A phenylalanine on one of the target's helices marks this site, with aliphatic side chains and several acidic residues around it. The target is a PIN domain nuclease from a toxin-antitoxin system of Streptacidiphilus jiangxiensis, and the binder is a nanobody.

Target: MTSSSLRAVPDASAVLAFVFDEQGAHAVEQLLPVSAIGTDNLTEVLVRCHARGYQRTGQELAADLQALGLQVVNGTTADQAARAAELVHLSKLEKDKHNGRTLARGDGQALALAERLGLPVVTGDTLWTELQHLVQVQIALFR

Starting nanobody: DVQLVESGGGLVQPGGSLRLSCAASESIFGRGAMAWYRQGPGEQRELVAVIFSSGGTNYADSVKGRFTISRDNAKNMVYLLMSNLRPEDTAVYYCNRFAAEPWGQGTQVTVSS

Structure prediction before any mutation:
């Protein structure tokens, strides 16, 4: 069990890059012991692991990630949910500026959690860096 | 094609020590985190120790202070030095890149008086 302060909120893409040993995995690896993830984003990670053919159960995979020091933040406050929805909505209002790309629900949830915790968010999605003006925390690309 | 070979298990008395070795293929070893897991009788496989590519480590609370994970990147080897072994450490021990499949055959560690 880690005792250090949290320093980042990775999105599902970042955690998956580590799990699948993809480009940028090394950078994410260094952050995991000081990272927090919400349960909705953890679900996305686990679903995508199973889609890749992993045989371990969701419980086993979640336990493995937590053993690396990744802290699961249980529960979503109503304020956090409302903020996530607002970010998704705002991204849709600007979609023409971003080649039709918008935030998914899980993206909004990761960003809202990061704002709640006052921590930078780490993602592989360049759209998020184009949306920096909408969020109150630093957005970092891990690749 | 065998991509993981765990070795070094055996029968040991409580308080004893063992050193487990894991030879992994380049594709499994990679530059990512390597881990040791164990599965006791009737139990789920659990992560015991991880060593990151940076050299940083993390351990399950049940083994902290008694087990040491290390790696030799040049040889694609991972080791687990187990000290002050207890009967509850009895399990088949497996190594792998974190969360990867498939698994090797594992190596049996039995701690019995």
């Amino acid at each position: 069990m880690t005792s250090s302060s949290l320093r980042a909120v990775p999105d599902a893409s970042a955690v998956l890059a580590f799990v699948f040993d993809e480009q940028g995995a090394h950078a994410v690896e260094q952050l995991l012991p000081v990272s927090a993830i919400g349960t909705d984003n953890l679900t996305e990670v686990l679903v995508r692991c199973h889609a890749r053919g992993y045989q371990r159960t969701g419980q086993e995979l979640a336990a493995d990630l937590q053993a690396l020091g990744l802290q699961v933040v249980n529960g979503t406050t109503a304020d956090q949910a409302a903020r996530a929805a607002e970010l998704v909505h705002l991204s849709k209002l600007e979609k023409d500026k971003h080649n039709g790309r918008t935030l998914a629900r899980g993206d909004g949830q990761a960003l809202a959690l990061a704002e709640r915790l006052g921590l930078p968010v780490v993602t592989g999605d360049t759209l998020w860096t184009e949306l920096q003006h909408l969020v109150q925390v630093q957005i970092a690309l891990f690749r | 094609d065998v991509q993981l070979v765990e070795s070094g298990g055996g029968l040991v008395q409580p308080g004893g020590s063992l050193r487990l070795s894991c030879a992994a293929s380049e594709s499994i070893f990679g530059r990512g985190a390597m881990a040791w897991y164990r599965q006791g009788p009737g139990e789920q496989r659990e992560l015991v120790a991880v060593i990151f590519s940076s050299g940083g480590t993390n351990y399950a609370d049940s083994v902290k202070g008694r087990f040491t994970i290390s790696r030799d990147n040049a040889k694609n080897m991972v080791y687990l030095l187990m000290s002050n072994l207890r009967p509850e450490d009895t399990a088949v021990y497996y190594c792998n890149r974190f969360a990867a499949e498939p698994w090797g055959q594992g190596t049996q560690v039995t701690v019995s008086s």

All structures and effects here are model predictions, plausible but untested by experiment. Numbering is sequential along each chain, without an antibody scheme. Positions refer to the binder, and residues written like F18 belong to the target unless stated otherwise. Each variant is compared with the template, the best design so far.

## Variant 1

The mutations are F to L at position 52 (CDR2) and A to V at position 99 (CDR3). The phenylalanine contacts E29, P33 and L68, and the alanine touches Y54. The calculation strongly favors the pair, which becomes the template.

Leucine keeps E29 and L68. Valine reaches V19, L61 and D64 and hydrogen-bonds to Y54 through its backbone, while binder Y37 gains a hydrogen bond to D64. Better filling of a hydrophobic patch probably helps, though either mutation could contribute.

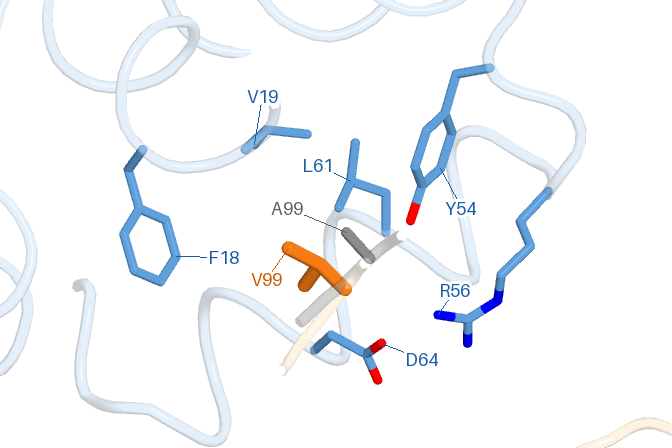
A to V at position 99 near F18, V19, Y54, L61 and D64, with the old side chain gray, the new one orange and target residues blue. Throughout, dashed lines are the polar contacts of just the one model drawn; only those that persist from model to model count as bonds in the text.

## Variant 2

A to S at position 33 (CDR1) comes with S to I at position 53 (CDR2). Both original residues hydrogen-bond to E29 through the backbone, and the serine also uses its hydroxyl. A large destabilization is predicted.

The new serine only grazes E29 and L68, and isoleucine makes no lasting contact. Losing the hydrogen bonds to E29 is the likely cost.

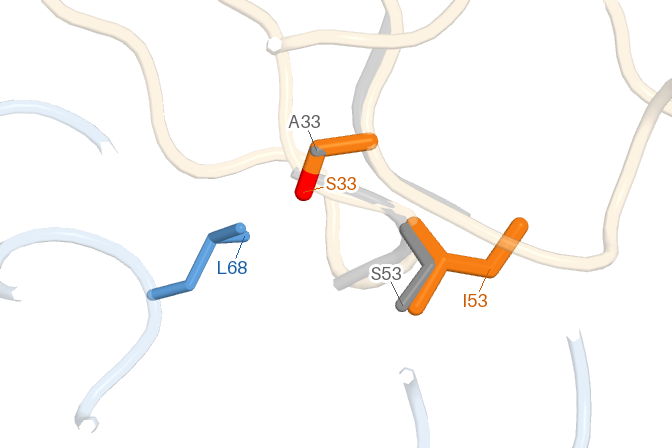
S to I at position 53 and A to S at position 33 with L68, the old binder overlaid on the new pose.

## Variant 3

CDR3 receives R to N at position 97 and F to V at position 98. Arginine bonds to the V19 backbone and lies against D21, while phenylalanine contacts F18, D64 and L68. The calculation disfavors this variant.

Both replacements form backbone hydrogen bonds to R56, but the V19, D21 and F18 contacts at these positions disappear. The shorter side chains seem unable to span the site.

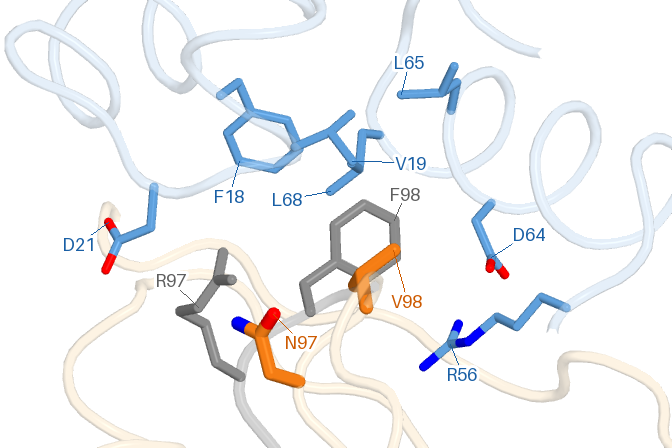
R to N at position 97 and F to V at position 98 near F18, V19, D21, R56 and L68.

## Variant 4

Here the mutations are S to A at position 54 and V to D at position 99. Serine only brushes E29 and Q30, whereas valine sits against V19, L61 and D64. The pair is predicted to destabilize the complex substantially.

The pose shifts, and alanine has no steady partner. Aspartate forms a salt bridge with R56 but sits near the similarly charged D64, and binder E101 loses its hold on Y54, Q55 and R56. Charge probably suits this greasy spot poorly.

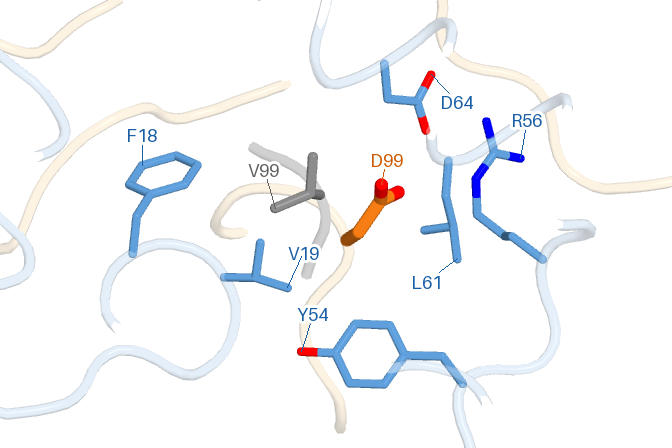
V to D at position 99 near V19, Y54, R56, L61 and D64.

## Variant 5

A to H at position 33 joins V to I at position 99. Alanine's backbone bonds to E29, and valine contacts V19, L61 and D64. This is heavily disfavored by the calculation.

Histidine reaches F18, and isoleucine touches V19, Y54 and L61. However, the binder moves and position 53 loses its bonds to E29, suggesting that the added bulk displaces it.

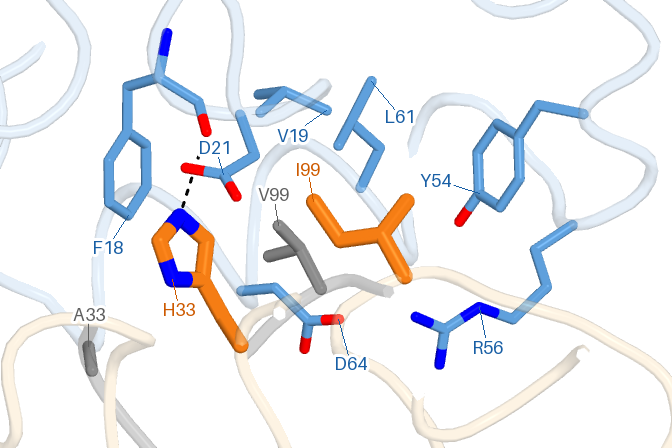
A to H at position 33 and V to I at position 99 near F18, V19, Y54 and L61.

## Variant 6

L to F at position 52 restores the starting residue, alongside F to I at position 98. Leucine contacts E29 and L68, and the outgoing phenylalanine contacts F18, D64 and L68. The model predicts a much less stable complex.

Both positions keep their partners, and P33 is regained, so these contacts do not explain the drop. Lost hydrogen bonds from position 97 to V19 and position 99 to Y54 may matter.

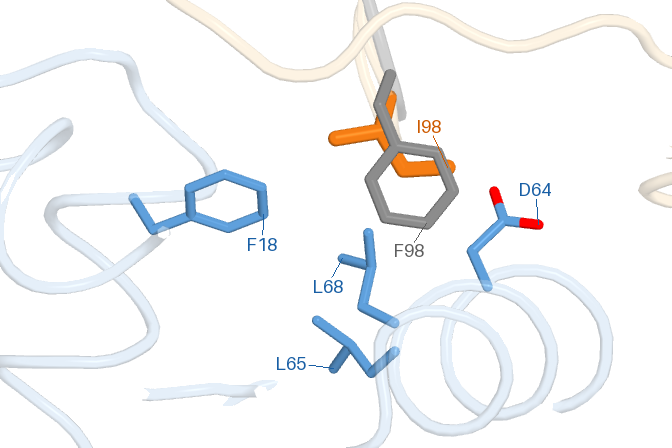
F to I at position 98 beside F18, D64, L65 and L68.

## Variant 7

This variant carries F to W at position 98 and V to I at position 99, where the template covers F18, V19, L61, D64 and L68. The calculation strongly disfavors it.

No reliable binding arrangement emerges. Enlarging adjacent side chains may overfill the space.

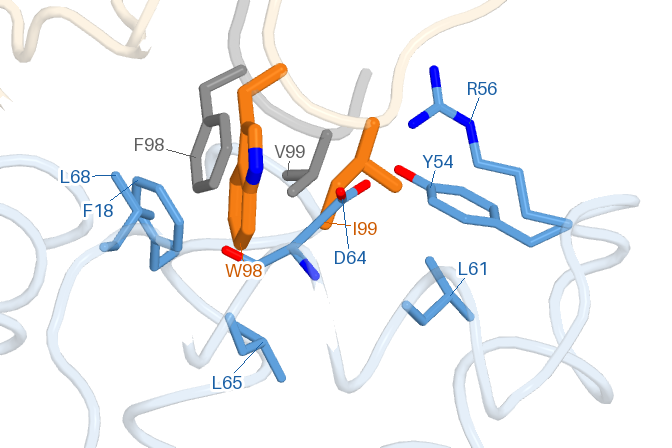
F to W at position 98 and V to I at position 99 near F18, Y54, L61, D64 and L68.

## Variant 8

R to K at position 31 (CDR1) accompanies V to A at position 99. Arginine's backbone bonds to H26, and valine touches V19, L61 and D64. Predicted stability falls sharply.

The backbone bonds to H26 and Y54 survive, but alanine loses valine's side-chain contacts. That makes position 99 the likelier cause.

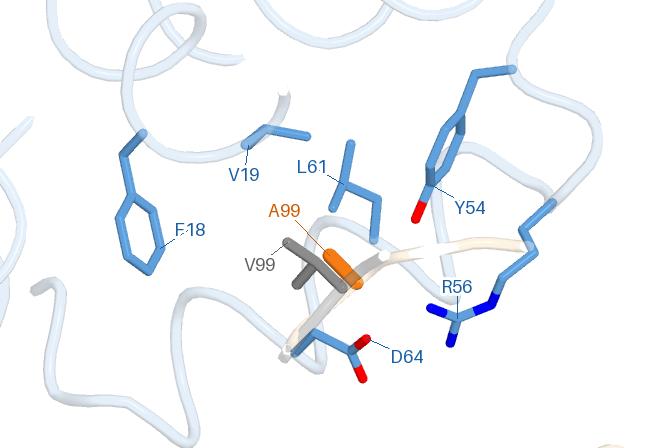
V to A at position 99 near V19, Y54, L61 and D64.

## Variant 9

CDR1 takes G to S at position 30 and G to K at position 32. The first glycine has no steady contact, and the second just skims E29. The pair is predicted to stabilize the complex and is carried forward as the template.

Serine stays uninvolved, while lysine lies against D21 and forms a salt bridge. This charge pairing probably accounts for the gain.

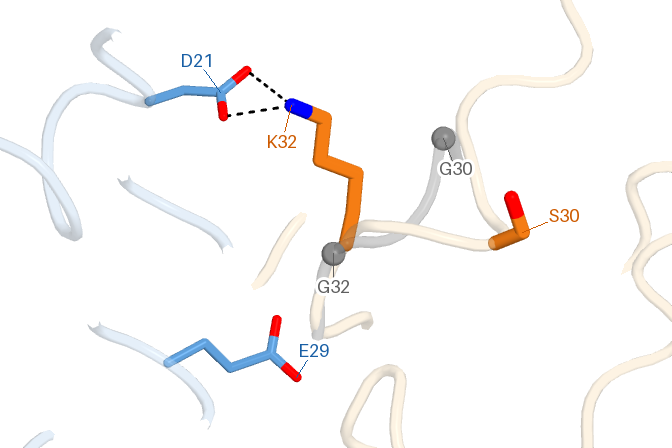
G to S at position 30 and G to K at position 32 with D21 and E29.

## Variant 10

K to H at position 32 is paired with A to R at position 33, replacing the residues that engage D21 and E29, respectively. The calculation disfavors this by a wide margin.

Histidine offers D21 a hydrogen bond in place of the salt bridge. The new arginine bonds to the F18 and V19 backbones, while binder R97 loses those bonds and pairs with D21. The arginines apparently compete for one spot.

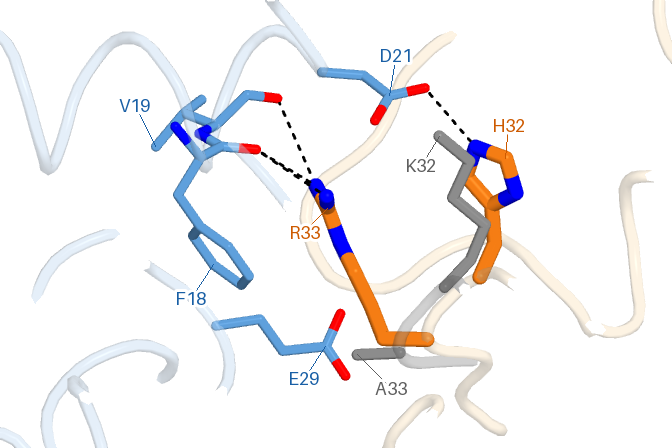
K to H at position 32 and A to R at position 33 near F18, V19, D21 and E29.

## Variant 11

The mutations are S to N at position 53 and F to Y at position 98. Serine hydrogen-bonds to H26 and E29, and phenylalanine contacts F18, D64 and L68. Marked destabilization is predicted.

The model cannot place the binder with confidence. A longer polar group near E29 or an extra hydroxyl among hydrophobic residues could be responsible.

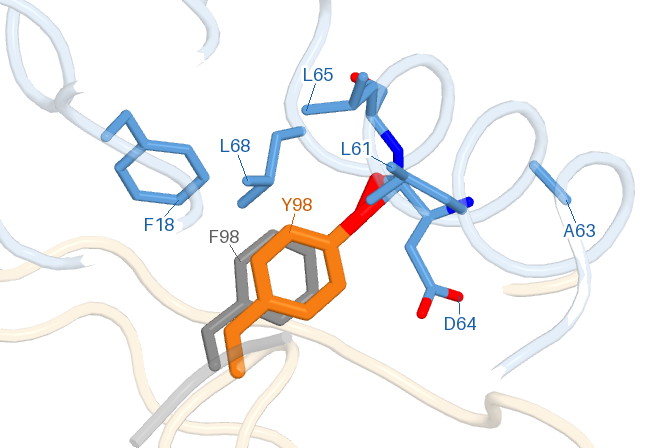
F to Y at position 98 near F18, L61, D64, L65 and L68.

## Variant 12

CDR2 gets L to D at position 52 and S to Q at position 54. Leucine rests against E29 and L68, while serine hardly reaches E29. The result is disfavored by the calculation.

Glutamine merely brushes Q30. Aspartate gives up L68 and brings negative charge close to E29, which also loses its bond to position 33. Repulsion is a plausible explanation.

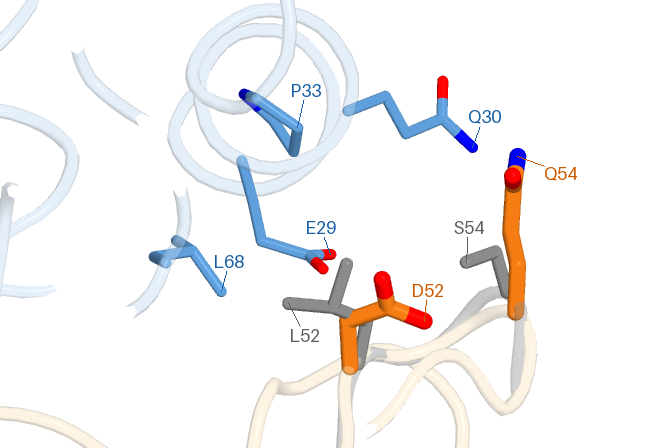
L to D at position 52 and S to Q at position 54 near E29, Q30, P33 and L68.

## Variant 13

L to F at position 52 is combined with S to N at position 53. Leucine touches E29 and L68, and serine bonds to H26 and E29. These mutations are predicted to destabilize the complex greatly.

The pose is too uncertain to interpret. Each mutation also appears in an earlier disfavored pair, so neither can be singled out.

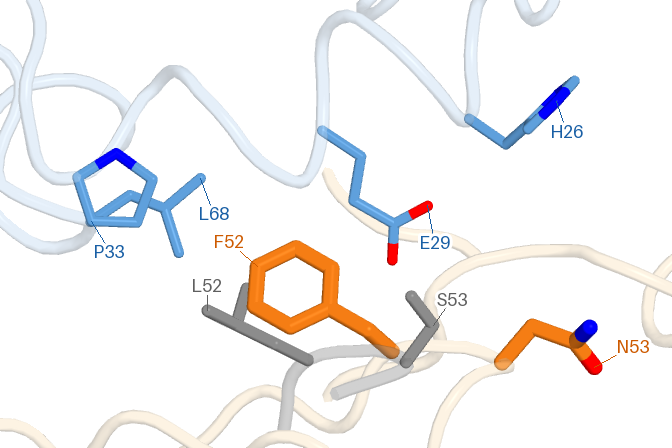
L to F at position 52 and S to N at position 53 near H26, E29, P33 and L68.

## Variant 14

R to L at position 31 comes with A to K at position 33. The original residues touch H26 and E29, respectively, and bond to them through the backbone. The calculation prefers the template.

The pose shifts, leaving leucine without a steady contact. The new lysine engages F18, V19 and D21, but position 32 loses its salt bridge and position 53 its backbone bond to E29. A long side chain at position 33 again seems to disturb its neighbors.

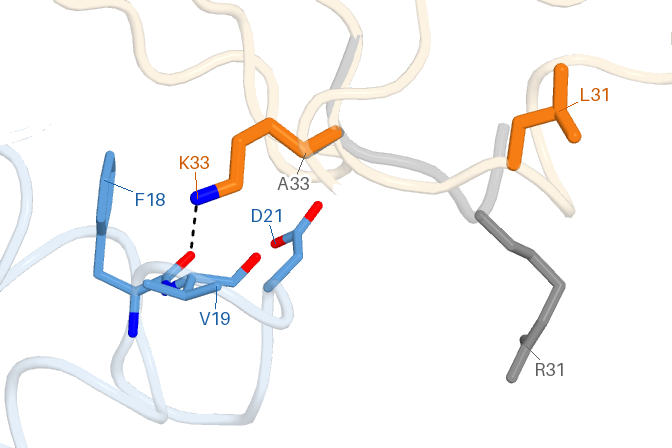
R to L at position 31 and A to K at position 33 near F18, V19 and D21, the old binder overlaid on the new pose.

## Variant 15

R to G at position 31 joins N to K at position 58 (CDR2). Arginine touches H26 and bonds to it through the backbone, while asparagine bonds to the A67 backbone. The calculation favors this pair, making it the template.

Glycine preserves the H26 bond, so arginine's side chain appears dispensable. Lysine trades the A67 bond for contact with L68, probably through its aliphatic stem. The contacts do not reveal which mutation helps.

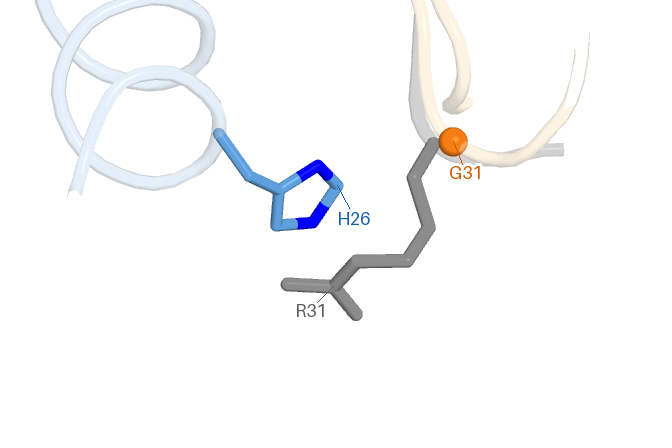
R to G at position 31 beside H26.

## What the target wants

The best design combines variants 1, 9 and 15 and is strongly favored over the start, with a confidently modelled interface.

Final nanobody: DVQLVESGGGLVQPGGSLRLSCAASESIFSGKAMAWYRQGPGEQRELVAVILSSGGTKYADSVKGRFTISRDNAKNMVYLLMSNLRPEDTAVYYCNRFVAEPWGQGTQVTVSS

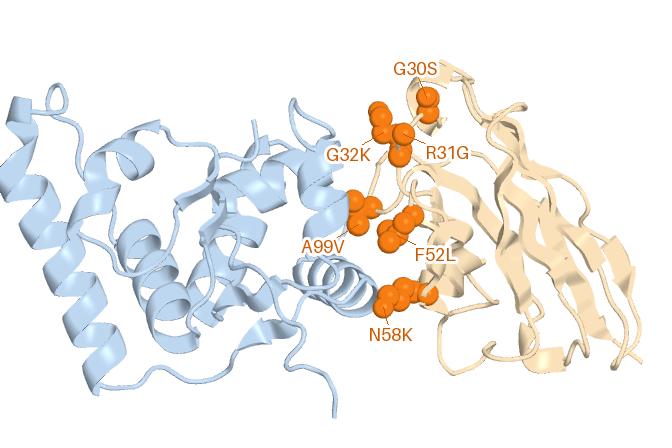
The final complex, with the target pale blue, the binder pale orange and side chains that differ from the start as orange spheres.

The predictions favor closely fitted hydrophobic side chains: phenylalanine at position 98 against F18 and L68, valine at 99 against V19 and L61, and leucine at 52 against L68, which lysine at 58 also touches. On the polar side, they favor lysine at 32 for D21, arginine at 97 for the F18 and V19 backbones, and small residues at 33 and 53, alanine and serine, for bonding to E29. Position 31 appears to need only its backbone for H26. Binder Y37, E101 and W103, never mutated, complete the interface at D64 and Y54 to R56.

The predictions argue against acidic residues at 52 or 99, bulk at 33 or 53, and resizing 98 or 99. Because every mutation is tested in a pair, these individual preferences remain inferences.